Designing an antibody against a Photobacterium DUF3316 protein

The target is a DUF3316 domain-containing protein from Photobacterium: MNKLLVALTTLLISCSTFAFSWDSKQENINLTAGVSDSREGAYQLGRQFASNIEQSSPKKLKRTLGIYEYGLKTNSIQIDDSQIEVDEFSTAQGDVKYRAVVNVGYSYDIREANNR

The starting antibody Fv, with its heavy (H:) and light (L:) chains each numbered sequentially, is: VH: EVQLQQSGPELVQPGASVKISCKTSGYKFTRYSIHWVKQSHGKSLEWIGGIGPLFGFTSYKQSFKDKATLTVDKSSSTAYMELNSLTSEDSAVYYCATRYRGYWGQGTLVTVSA VL: DILLTQSPAILSVSPGERVSFSCRASQSVDDELHWFQQRINGSPRLLIEYATSLASGIPSRFSGSGSGTDFTLTINSVESEDIADYYCQQIDDITLTFGSGTKLEIK

Computed backbone of the complex, before any changes:
Amino acid sequence: MNKLLVALTTLLISCSTFAFSWDSKQENINLTAGVSDSREGAYQLGRQFASNIEQSSPKKLKRTLGIYEYGLKTNSIQIDDSQIEVDEFSTAQGDVKYRAVVNVGYSYDIREANNR
Amino acid sequence: EVQLQQSGPELVQPGASVKISCKTSGYKFTRYSIHWVKQSHGKSLEWIGGIGPLFGFTSYKQSFKDKATLTVDKSSSTAYMELNSLTSEDSAVYYCATRYRGYWGQGTLVTVSA
Amino acid sequence: DILLTQSPAILSVSPGERVSFSCRASQSVDDELHWFQQRINGSPRLLIEYATSLASGIPSRFSGSGSGTDFTLTINSVESEDIADYYCQQIDDITLTFGSGTKLEIK
């Protein structure tokens, strides 16, 4: 009698663990959005770039973000956050330029190895 | 549980404007872009535009660029669509939806009288 | 804009029959295509995402196939609750588009 009850309990625990087969990954990447002659122009390039990324399909995001994970669920890729940084620099000719860099926070799901 | 709750039906006169709300819950608002869809009675679905929740940049179908204005309020997790200069051709059900994962609002009926 | 052409406009079948819905894209959308069901007075409901993946909570009698430009939604054995309009949607382009829909009728 006790061994049957233990078997039923073990089975219920095992069934519960089968319901959760995904891992969620969170990553960040810096992407160059462009260069402008003005700081505000660079911020505008950054905002346009961030908006385009936020509205890109998961498959396009996979390529843009360079995601190479075994068991990746491509349709799970999404943008969680973005921040725009503008770096001032000078060319050798003395021209001051502004580079927009977008830090993109993103997430995706991968399938556990035992569920391939 | 993810929900997109739209504001109630609108009965308006020609030439007026209407602003439809789409309040989201059950997920982080900035995780999915929101897009809007028009469905006239007995017609198919027509995409209006979409909005990125982080910076509020928009994209529009060309025919809606002068008709619709999309905005978001991150503090209330709410997206909005304003339709201006209403005519009887604007009478329809309007849906908000997430671009990904297929979550849809219940729809908002807009009726332009006359 | 990417045009989606659905055919036929109306399918009329008996309960238990297998039925297929066609969607053709004007250019390749790879697998970036979704299928939706819309019952009378209802909101669109996601059936199939990314051409072939069954959405959560959708009965297994629904399936999707295809890639590139030609896509098919199939119901293996039609039930009376399947009376609805069915739409394809591409998400490959930033400008989303829908097919014109196929109405399913049950004899």
């Amino acid at each position: 009698m006790n061994k049957l009850l233990v078997a039923l309990t073990t089975l219920l625990i095992s069934c519960s663990t089968f319901a959760f087969s995904w891992d969620s990954k969170q990553e960040n990447i810096n992407l160059t959005a462009g260069v402008s002659d003005s700081r505000e122009g660079a911020y505008q390039l950054g905002r346009q770039f961030a908006s385009n990324i936020e509205q890109s399909s998961p498959k396009k995001l996979k390529r843009t973000l360079g995601i190479y994970e075994y068991g990746l669920k491509t349709n799970s890729i999404q943008i969680d956050d973005s921040q725009i940084e503008v770096d001032e620099f000078s060319t050798a000719q003395g021209d001051v330029k502004y580079r927009a860099v977008v830090n993109v926070g993103y997430s995706y799901d991968i399938r556990e190895a035992n569920n391939r | 549980e993810v929900q997109l709750q739209q504001s109630g039906p609108e009965l308006v006169q020609p030439g007026a404007s209407v602003k439809i709300s789409c309040k989201t819950s059950g997920y982080k608002f900035t995780r999915y872009s929101i897009h809007w869809v028009k469905q006239s009675h007995g017609k198919s679905l027509e995409w209006i535009g979409g909005i990125g929740p982080l910076f509020g940049f928009t994209s529009y179908k060309q025919s809606f660029k002068d008709k619709a204005t999309l905005t978001v309020d991150k503090s209330s997790s709410t997206a909005y669509m304003e339709l201006n200069s209403l005519t009887s051709e604007d009478s329809a059900v309007y849906y908000c939806a997430t671009r990904y994962r297929g979550y849809w609002g219940q729809g908002t009926l807009v009726t332009v009288s006359a | 804009d990417i045009l989606l052409t659905q055919s036929p406009a109306i399918l009329s079948v008996s309960p238990g029959e297998r039925v297929s819905f066609s969607c053709r894209a004007s250019q390749s959308v790879d697998d970036e295509l979704h299928w939706f069901q819309q019952r009378i007075n209802g909101s669109p409901r996601l059936l199939i995402e990314y051409a072939t993946s069954l959405a959560s909570g959708i009965p297994s009698r629904f399936s999707g196939s295809g890639s590139g430009t030609d896509f098919t939604l199939t119901i293996n054995s039609v039930e009376s609750e399947d009376i609805a309009d069915y739409y394809c949607q591409q998400i490959d382009d930033i400008t989303l588009t829908f097919g014109s829909g196929t109405k399913l009728e049950i004899k």

All structures and binding effects here are computed predictions, not experimental findings.

In terms of predicted binding, H:F55L is a step backward from the starting sequence. H:Phe55, in CDR-H2, rests against the target's Ala50 and Ser82 (target residues carry no prefix). With leucine there, the antibody cannot be placed reliably, so there are no new contacts to compare. The smaller side chain may cover this patch less well than a flat ring.

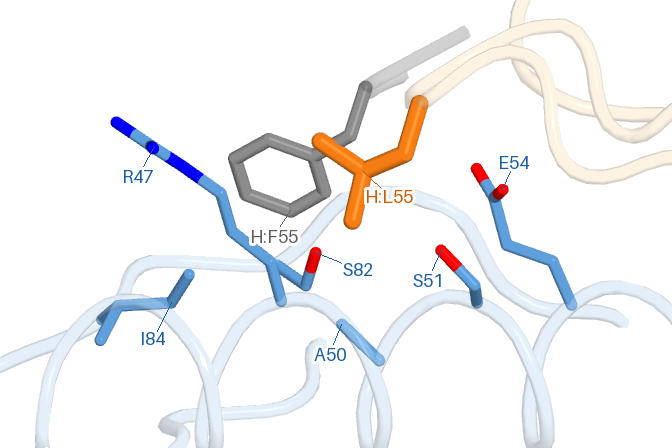
H:F55L near Arg47, Ala50, Ser82 and Ile84, with the old side chain gray, the new one orange and target residues blue, as in all the close-ups. Here and below, any dashes link polar atoms that lie close in one sampled model; the text goes by what most predictions agree on, which may be fewer bonds.

The next change is H:P53T, and the resulting design is predicted to bind more tightly than its parent sequence. Both proline and threonine only graze Glu54, but H:Ser33 gains a hydrogen bond to that residue's backbone. Removing a rigid proline may let the neighboring loops settle more favorably. This design becomes the parent sequence.

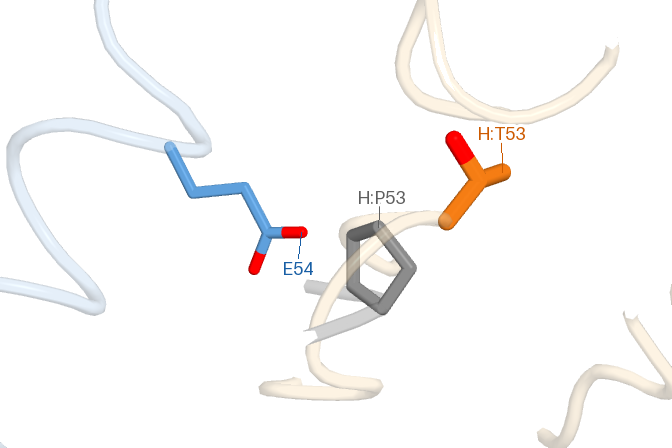
H:P53T beside the target's Glu54.

H:R31Y gives what is expected to be a poorer binder than the parent sequence. In CDR-H1, H:Arg31 lies against Gln78 and donates a hydrogen bond to the backbone of Ser76. Tyrosine keeps the Gln78 contact but loses the bond, which plausibly accounts for the drop. Arginine stays.

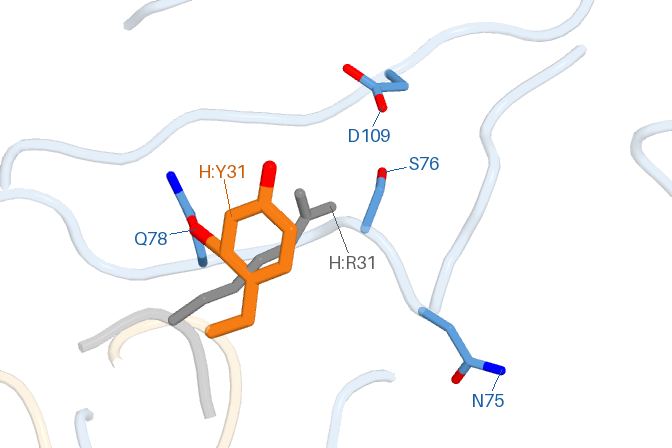
H:R31Y with Asn75, Ser76 and Gln78 of the target.

With H:R31Y/H:G52R/H:F55Y, the antibody is predicted to bind far more weakly than the parent sequence. In the parent, H:Arg31 meets Ser76 and Gln78, H:Gly52 sits just off Glu54 and Gln55, and H:Phe55 lies against Glu54, Asp81 and Ser82. The new design has no dependable placement. Arginine may be too bulky for a glycine's space, but the three effects cannot be separated.

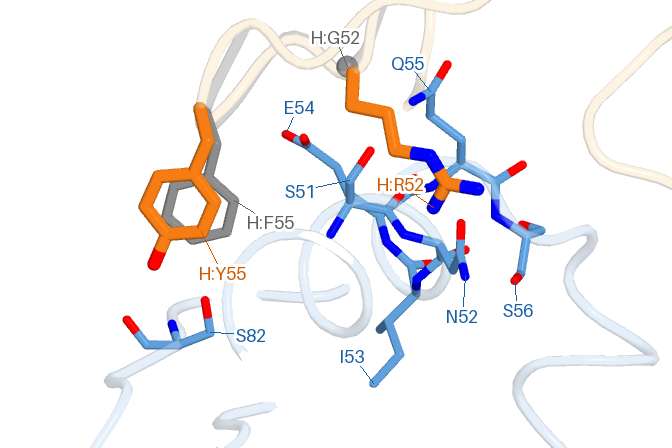
H:F55Y/H:G52R laid onto the parent's pose, near Ser51, Glu54, Gln55 and Ser82.

For computed binding, H:S59Y/H:Y100D/L:I91P is a large step backward. Beforehand, H:Ser59 hydrogen-bonds to Gln55, H:Tyr100 covers Ser56, Ser57 and Pro58, and L:Ile91 brushes Ser57. Afterward, no convincing complex emerges. Burying an aspartate's charge could be costly, and proline could distort CDR-L3, though neither is tested alone. The parent sequence stands.

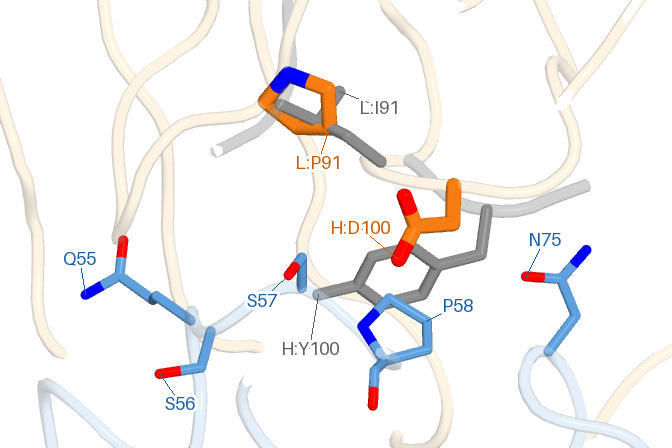
H:Y100D/L:I91P laid onto the parent's pose, near Gln55, Ser56, Ser57 and Pro58.

Next comes H:G52N/H:F55Q/L:E32V, and the result is modelled as a much looser binder. It adds a side chain close to Glu54 and Gln55, removes the H:Phe55 ring, and replaces L:Glu32, which hydrogen-bonds to Ser57 and leans on Lys59. Valine's side chain cannot make that bond, but the new binding geometry is too uncertain to show which change matters. None is kept.

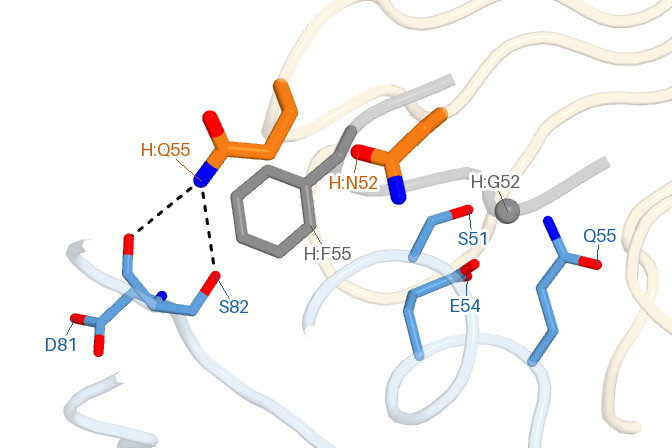
H:F55Q/H:G52N with the target's Glu54, Gln55, Asp81 and Ser82.

H:R31Y/H:F57V/H:Y100F gives what is expected to be a better binder than the parent sequence. H:Tyr31 gives up arginine's bond to Ser76 and lies across Gln78 and Asp80. H:Val57 meets Arg47 and Ser51, where phenylalanine met Ala50 and Ser51. H:Phe100 covers Gln55 through Ser57, where tyrosine covered Ser56 through Pro58.

The antibody also shifts on the target. H:Thr53 gains a hydrogen bond to Glu54, H:Leu54 moves from Asp80 to Glu54, and H:Phe55 reaches Arg47, while H:Ser33 and H:Phe55 lose their hydrogen bonds with Glu54. The benefit may come from this overall reseating, and no single change can take the credit. All three enter the parent sequence.

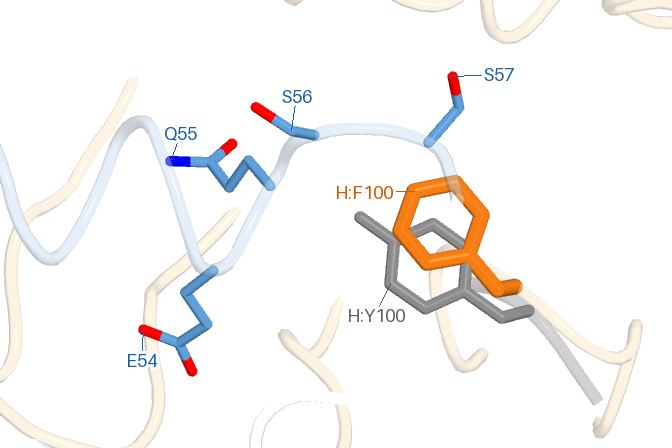
H:Y100F near Glu54 through Ser57, with the old binder laid onto the new pose.

In terms of predicted binding, H:V57T is a step back from this new parent. Threonine resembles valine in shape, and it adds a hydrogen bond to Ser51, but it loses touch with Arg47. So does H:Phe55, while H:Thr53 and H:Leu54 lose interactions with Glu54. Gains elsewhere, including a bond from H:Tyr31 to Asp80, apparently do not compensate. Valine stays.

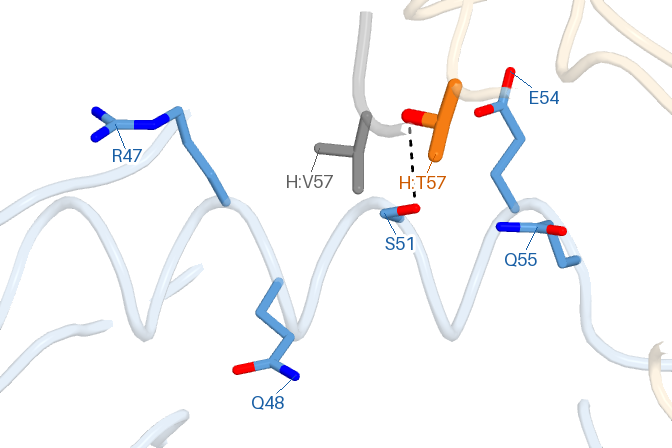
H:V57T with the target's Arg47, Ser51 and Glu54.

The next design is the reversal H:Y31R, and it is predicted to bind about as tightly as the parent sequence. Tyrosine lies against Gln78 and Asp80, whereas arginine hydrogen-bonds to Gln78 and forms a salt bridge with Asp80. Such polar interactions compete with water, which may explain the even trade. Arginine's earlier advantage thus seems to depend on context, and tyrosine is unlikely to have driven the triple change's gain. The parent keeps H:Tyr31.

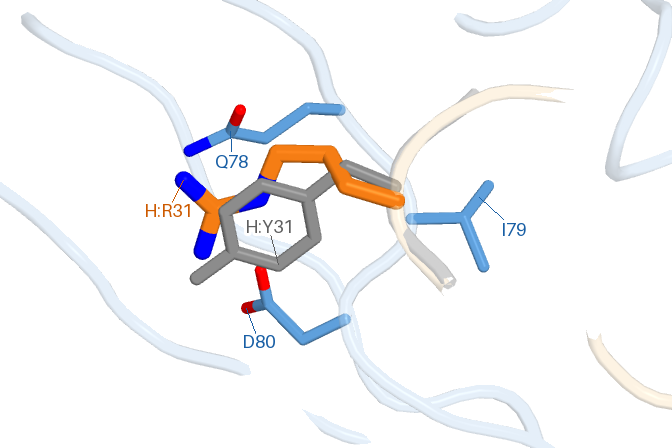
H:Y31R beside the target's Gln78, Ile79 and Asp80.

H:V57P/H:R99G/L:S53F yields what is expected to be a far poorer binder. In the parent, H:Val57 meets Arg47 and Ser51, H:Arg99 lies along Gln55 and bonds to its backbone, and L:Ser53 skims Asn75. The variant cannot be positioned with confidence. Losing the arginine side chain or constraining CDR-H2 with proline could each contribute, and the set is dropped.

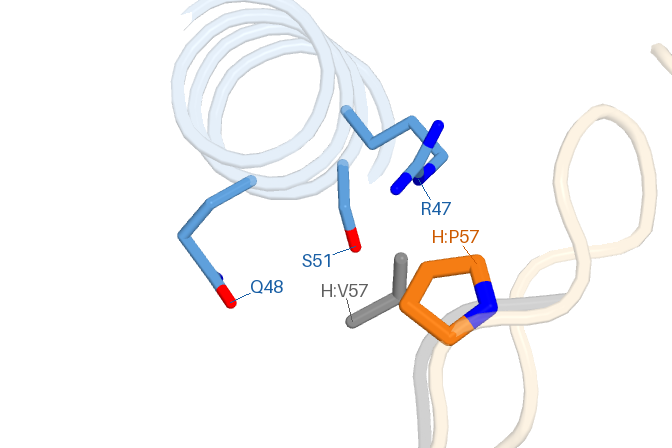
H:V57P laid onto the parent's pose, near Arg47, Gln48 and Ser51.

With the reversal H:T53P, the antibody is predicted to bind more weakly than the parent sequence. H:Thr53 now hydrogen-bonds to Glu54 through both backbone and side chain. Proline, with neither a backbone NH nor a hydroxyl, makes only glancing contact. A new bond from H:Thr30 to the Asp80 backbone seems insufficient to cover the loss, and threonine stays.

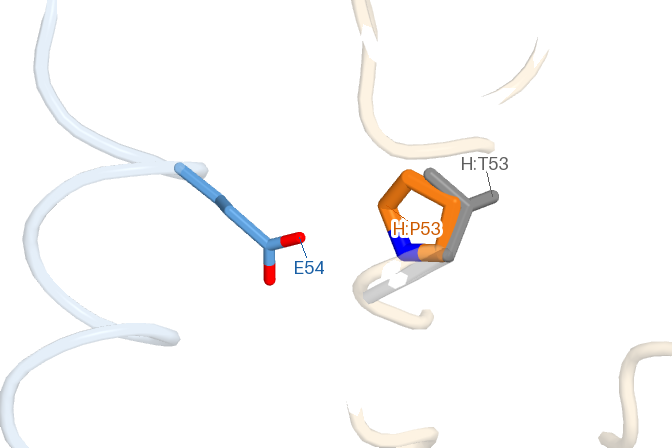
H:T53P beside the target's Glu54.

For computed binding, H:Y31V/H:G52K/H:F100S is a large step backward. It removes the rings lying against Gln78 and Asp80 and against Gln55 through Ser57, and puts a long lysine where glycine just reaches Glu54. No trustworthy complex results. Crowding at H:Gly52 is again a suspect, though other changes accompany it here too. The parent sequence is unchanged.

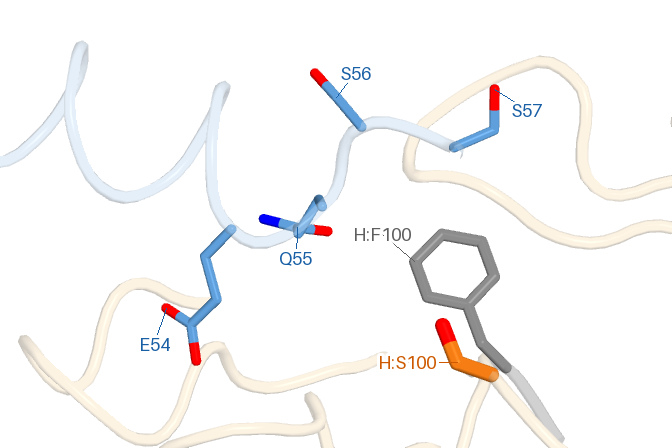
H:F100S laid onto the parent's pose, near Glu54 through Ser57.

Next is H:Y32G, and the resulting design is modelled as a looser binder. H:Tyr32 has only light contact with Glu54 and Gln78, while glycine makes backbone hydrogen bonds with Glu54 and Gln55, and H:Ser33 gains a bond to Gln55. However, H:Tyr31 loses Asp80, H:Phe55 loses Arg47, and L:Asp92 loses its backbone bond to Lys60. The tyrosine may help hold the wider interface in shape, and it is retained.

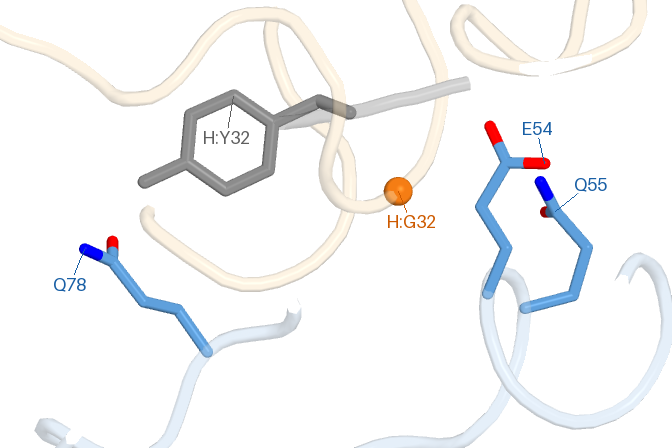
H:Y32G with the target's Glu54, Gln55 and Gln78.

H:F55Y/L:E32N/L:D92K gives what is expected to be a far poorer binder. The parent's H:Phe55 nestles among Arg47, Ala50, Ser82 and Ile84, L:Glu32 bonds to Ser57, and L:Asp92 forms a salt bridge with Lys60. The variant's placement is unreliable, but a lysine facing Lys60 could be repelled, and tyrosine's hydroxyl may fit poorly near Ala50 and Ile84. None of these changes is kept.

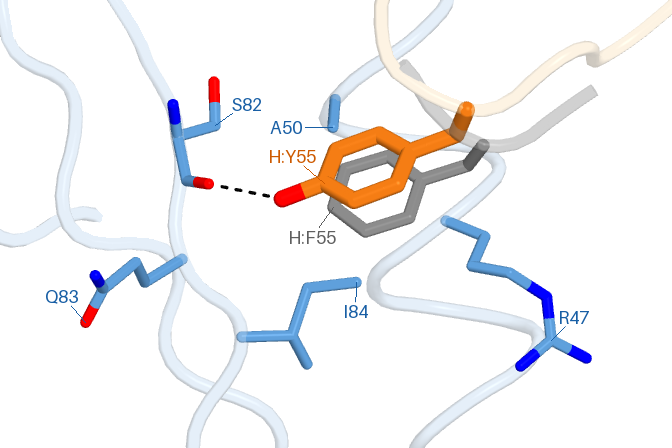
H:F55Y among the target's Arg47, Ala50, Ser82 and Ile84.

With H:Y31F/H:T53F/H:L54K, the antibody is predicted to bind about as strongly as the parent sequence. H:Phe31 lies along Ile79 through Asp81, where tyrosine met Gln78 and Asp80. H:Phe53 loses threonine's bonds to Glu54 and finds no lasting partner. H:Lys54 trades leucine's contact with Glu54 for a salt bridge to Asp81 and a bond to the Ser82 backbone. Gains and losses may cancel, and the parent stands.

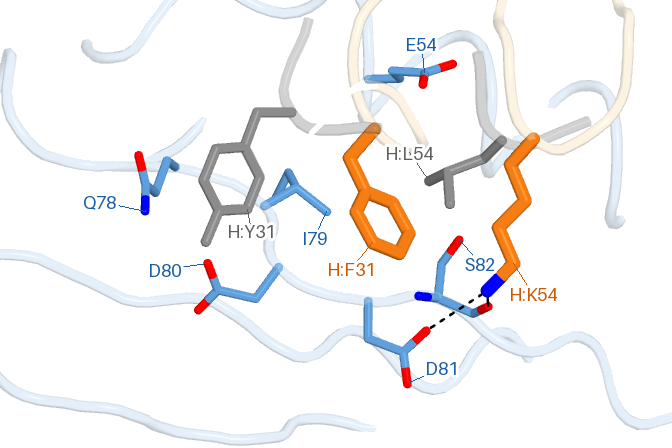
H:Y31F/H:L54K with the target's Glu54 and Gln78 through Ser82.

In terms of predicted binding, H:F100S/H:R101T/L:Y50L is neither a gain nor a loss. H:Ser100 gives up the ring's coverage of Gln55 through Ser57 and only brushes Pro58. H:Thr101 loses arginine's bond to the Asn75 backbone, and L:Leu50 keeps Pro58 while exchanging Asn75 for Thr74. The L:Asp92 salt bridge also goes. New contacts may compensate: H:Leu54 with Asp81, H:Ser59 with Gln55, and L:Glu32 with the Lys59 backbone. The design is not adopted, but it suggests the H:Phe100 ring is dispensable in this setting.

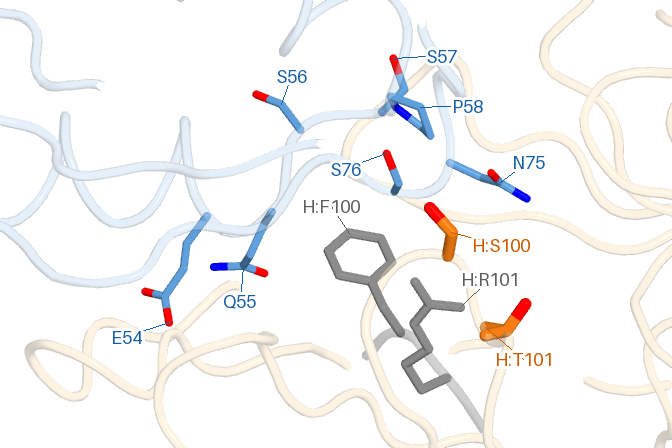
H:F100S/H:R101T near the target's Gln55 through Pro58 and Asn75.

The next change is H:S59I, and the resulting design is predicted to bind more tightly than the parent sequence. H:Ser59 hardly reaches Gln55, whereas isoleucine presses against it, and H:Leu54 gains contact with Asp81. Glutamine has a nonpolar stem beneath its polar tip, so a larger hydrophobic neighbor may usefully fill the space beside it. The change is kept.

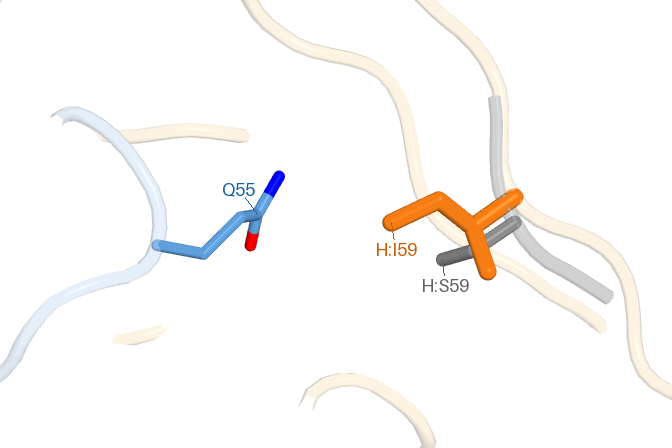
H:S59I beside the target's Gln55.

The best design overall carries H:R31Y/H:P53T/H:F57V/H:S59I/H:Y100F and is predicted to bind far better than the start, with moderate confidence in its modelled interface: VH: EVQLQQSGPELVQPGASVKISCKTSGYKFTYYSIHWVKQSHGKSLEWIGGIGTLFGVTIYKQSFKDKATLTVDKSSSTAYMELNSLTSEDSAVYYCATRFRGYWGQGTLVTVSA VL: DILLTQSPAILSVSPGERVSFSCRASQSVDDELHWFQQRINGSPRLLIEYATSLASGIPSRFSGSGSGTDFTLTINSVESEDIADYYCQQIDDITLTFGSGTKLEIK

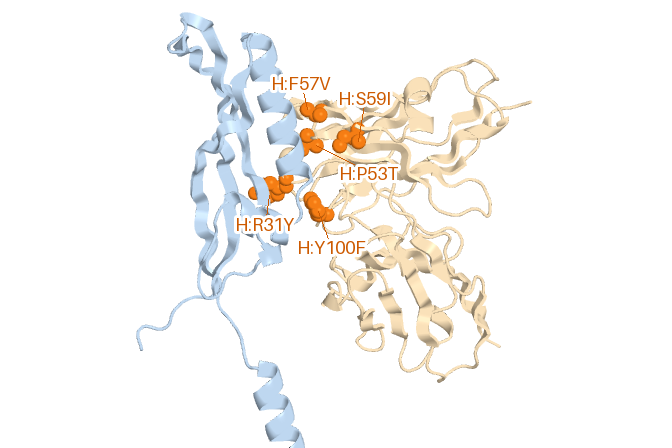
The whole final complex, with the target pale blue, the binder pale orange and side chains that differ from the start as orange spheres.

Against this target, the predictions favor a close, largely nonpolar fit between CDR-H2 and the helix running from Arg47 to Gln55. That means an aromatic H:Phe55 reaching across to Ser82 and Ile84, a compact H:Val57 against Arg47 and Ser51, and a hydrophobic H:Ile59 beside Gln55, with H:Thr53 hydrogen-bonding to Glu54. They also favor keeping the bulk of H:Tyr32. Position H:31 accepts tyrosine or arginine in the shifted pose, and H:100 tolerates serine in at least one combination.

The favored design also holds Gln55 with H:Arg99, bonds to Ser57 through L:Glu32, and meets Lys59 and Lys60 with the acidic L:Asp30, L:Asp31 and L:Asp92, although none of these is tested alone. The predictions argue against proline at H:53, leucine at H:55, threonine at H:57 and glycine at H:32. More tentatively, since the evidence comes from combined changes, they discourage enlarging H:Gly52, removing the H:Arg99 side chain or replacing L:Glu32 and L:Asp92.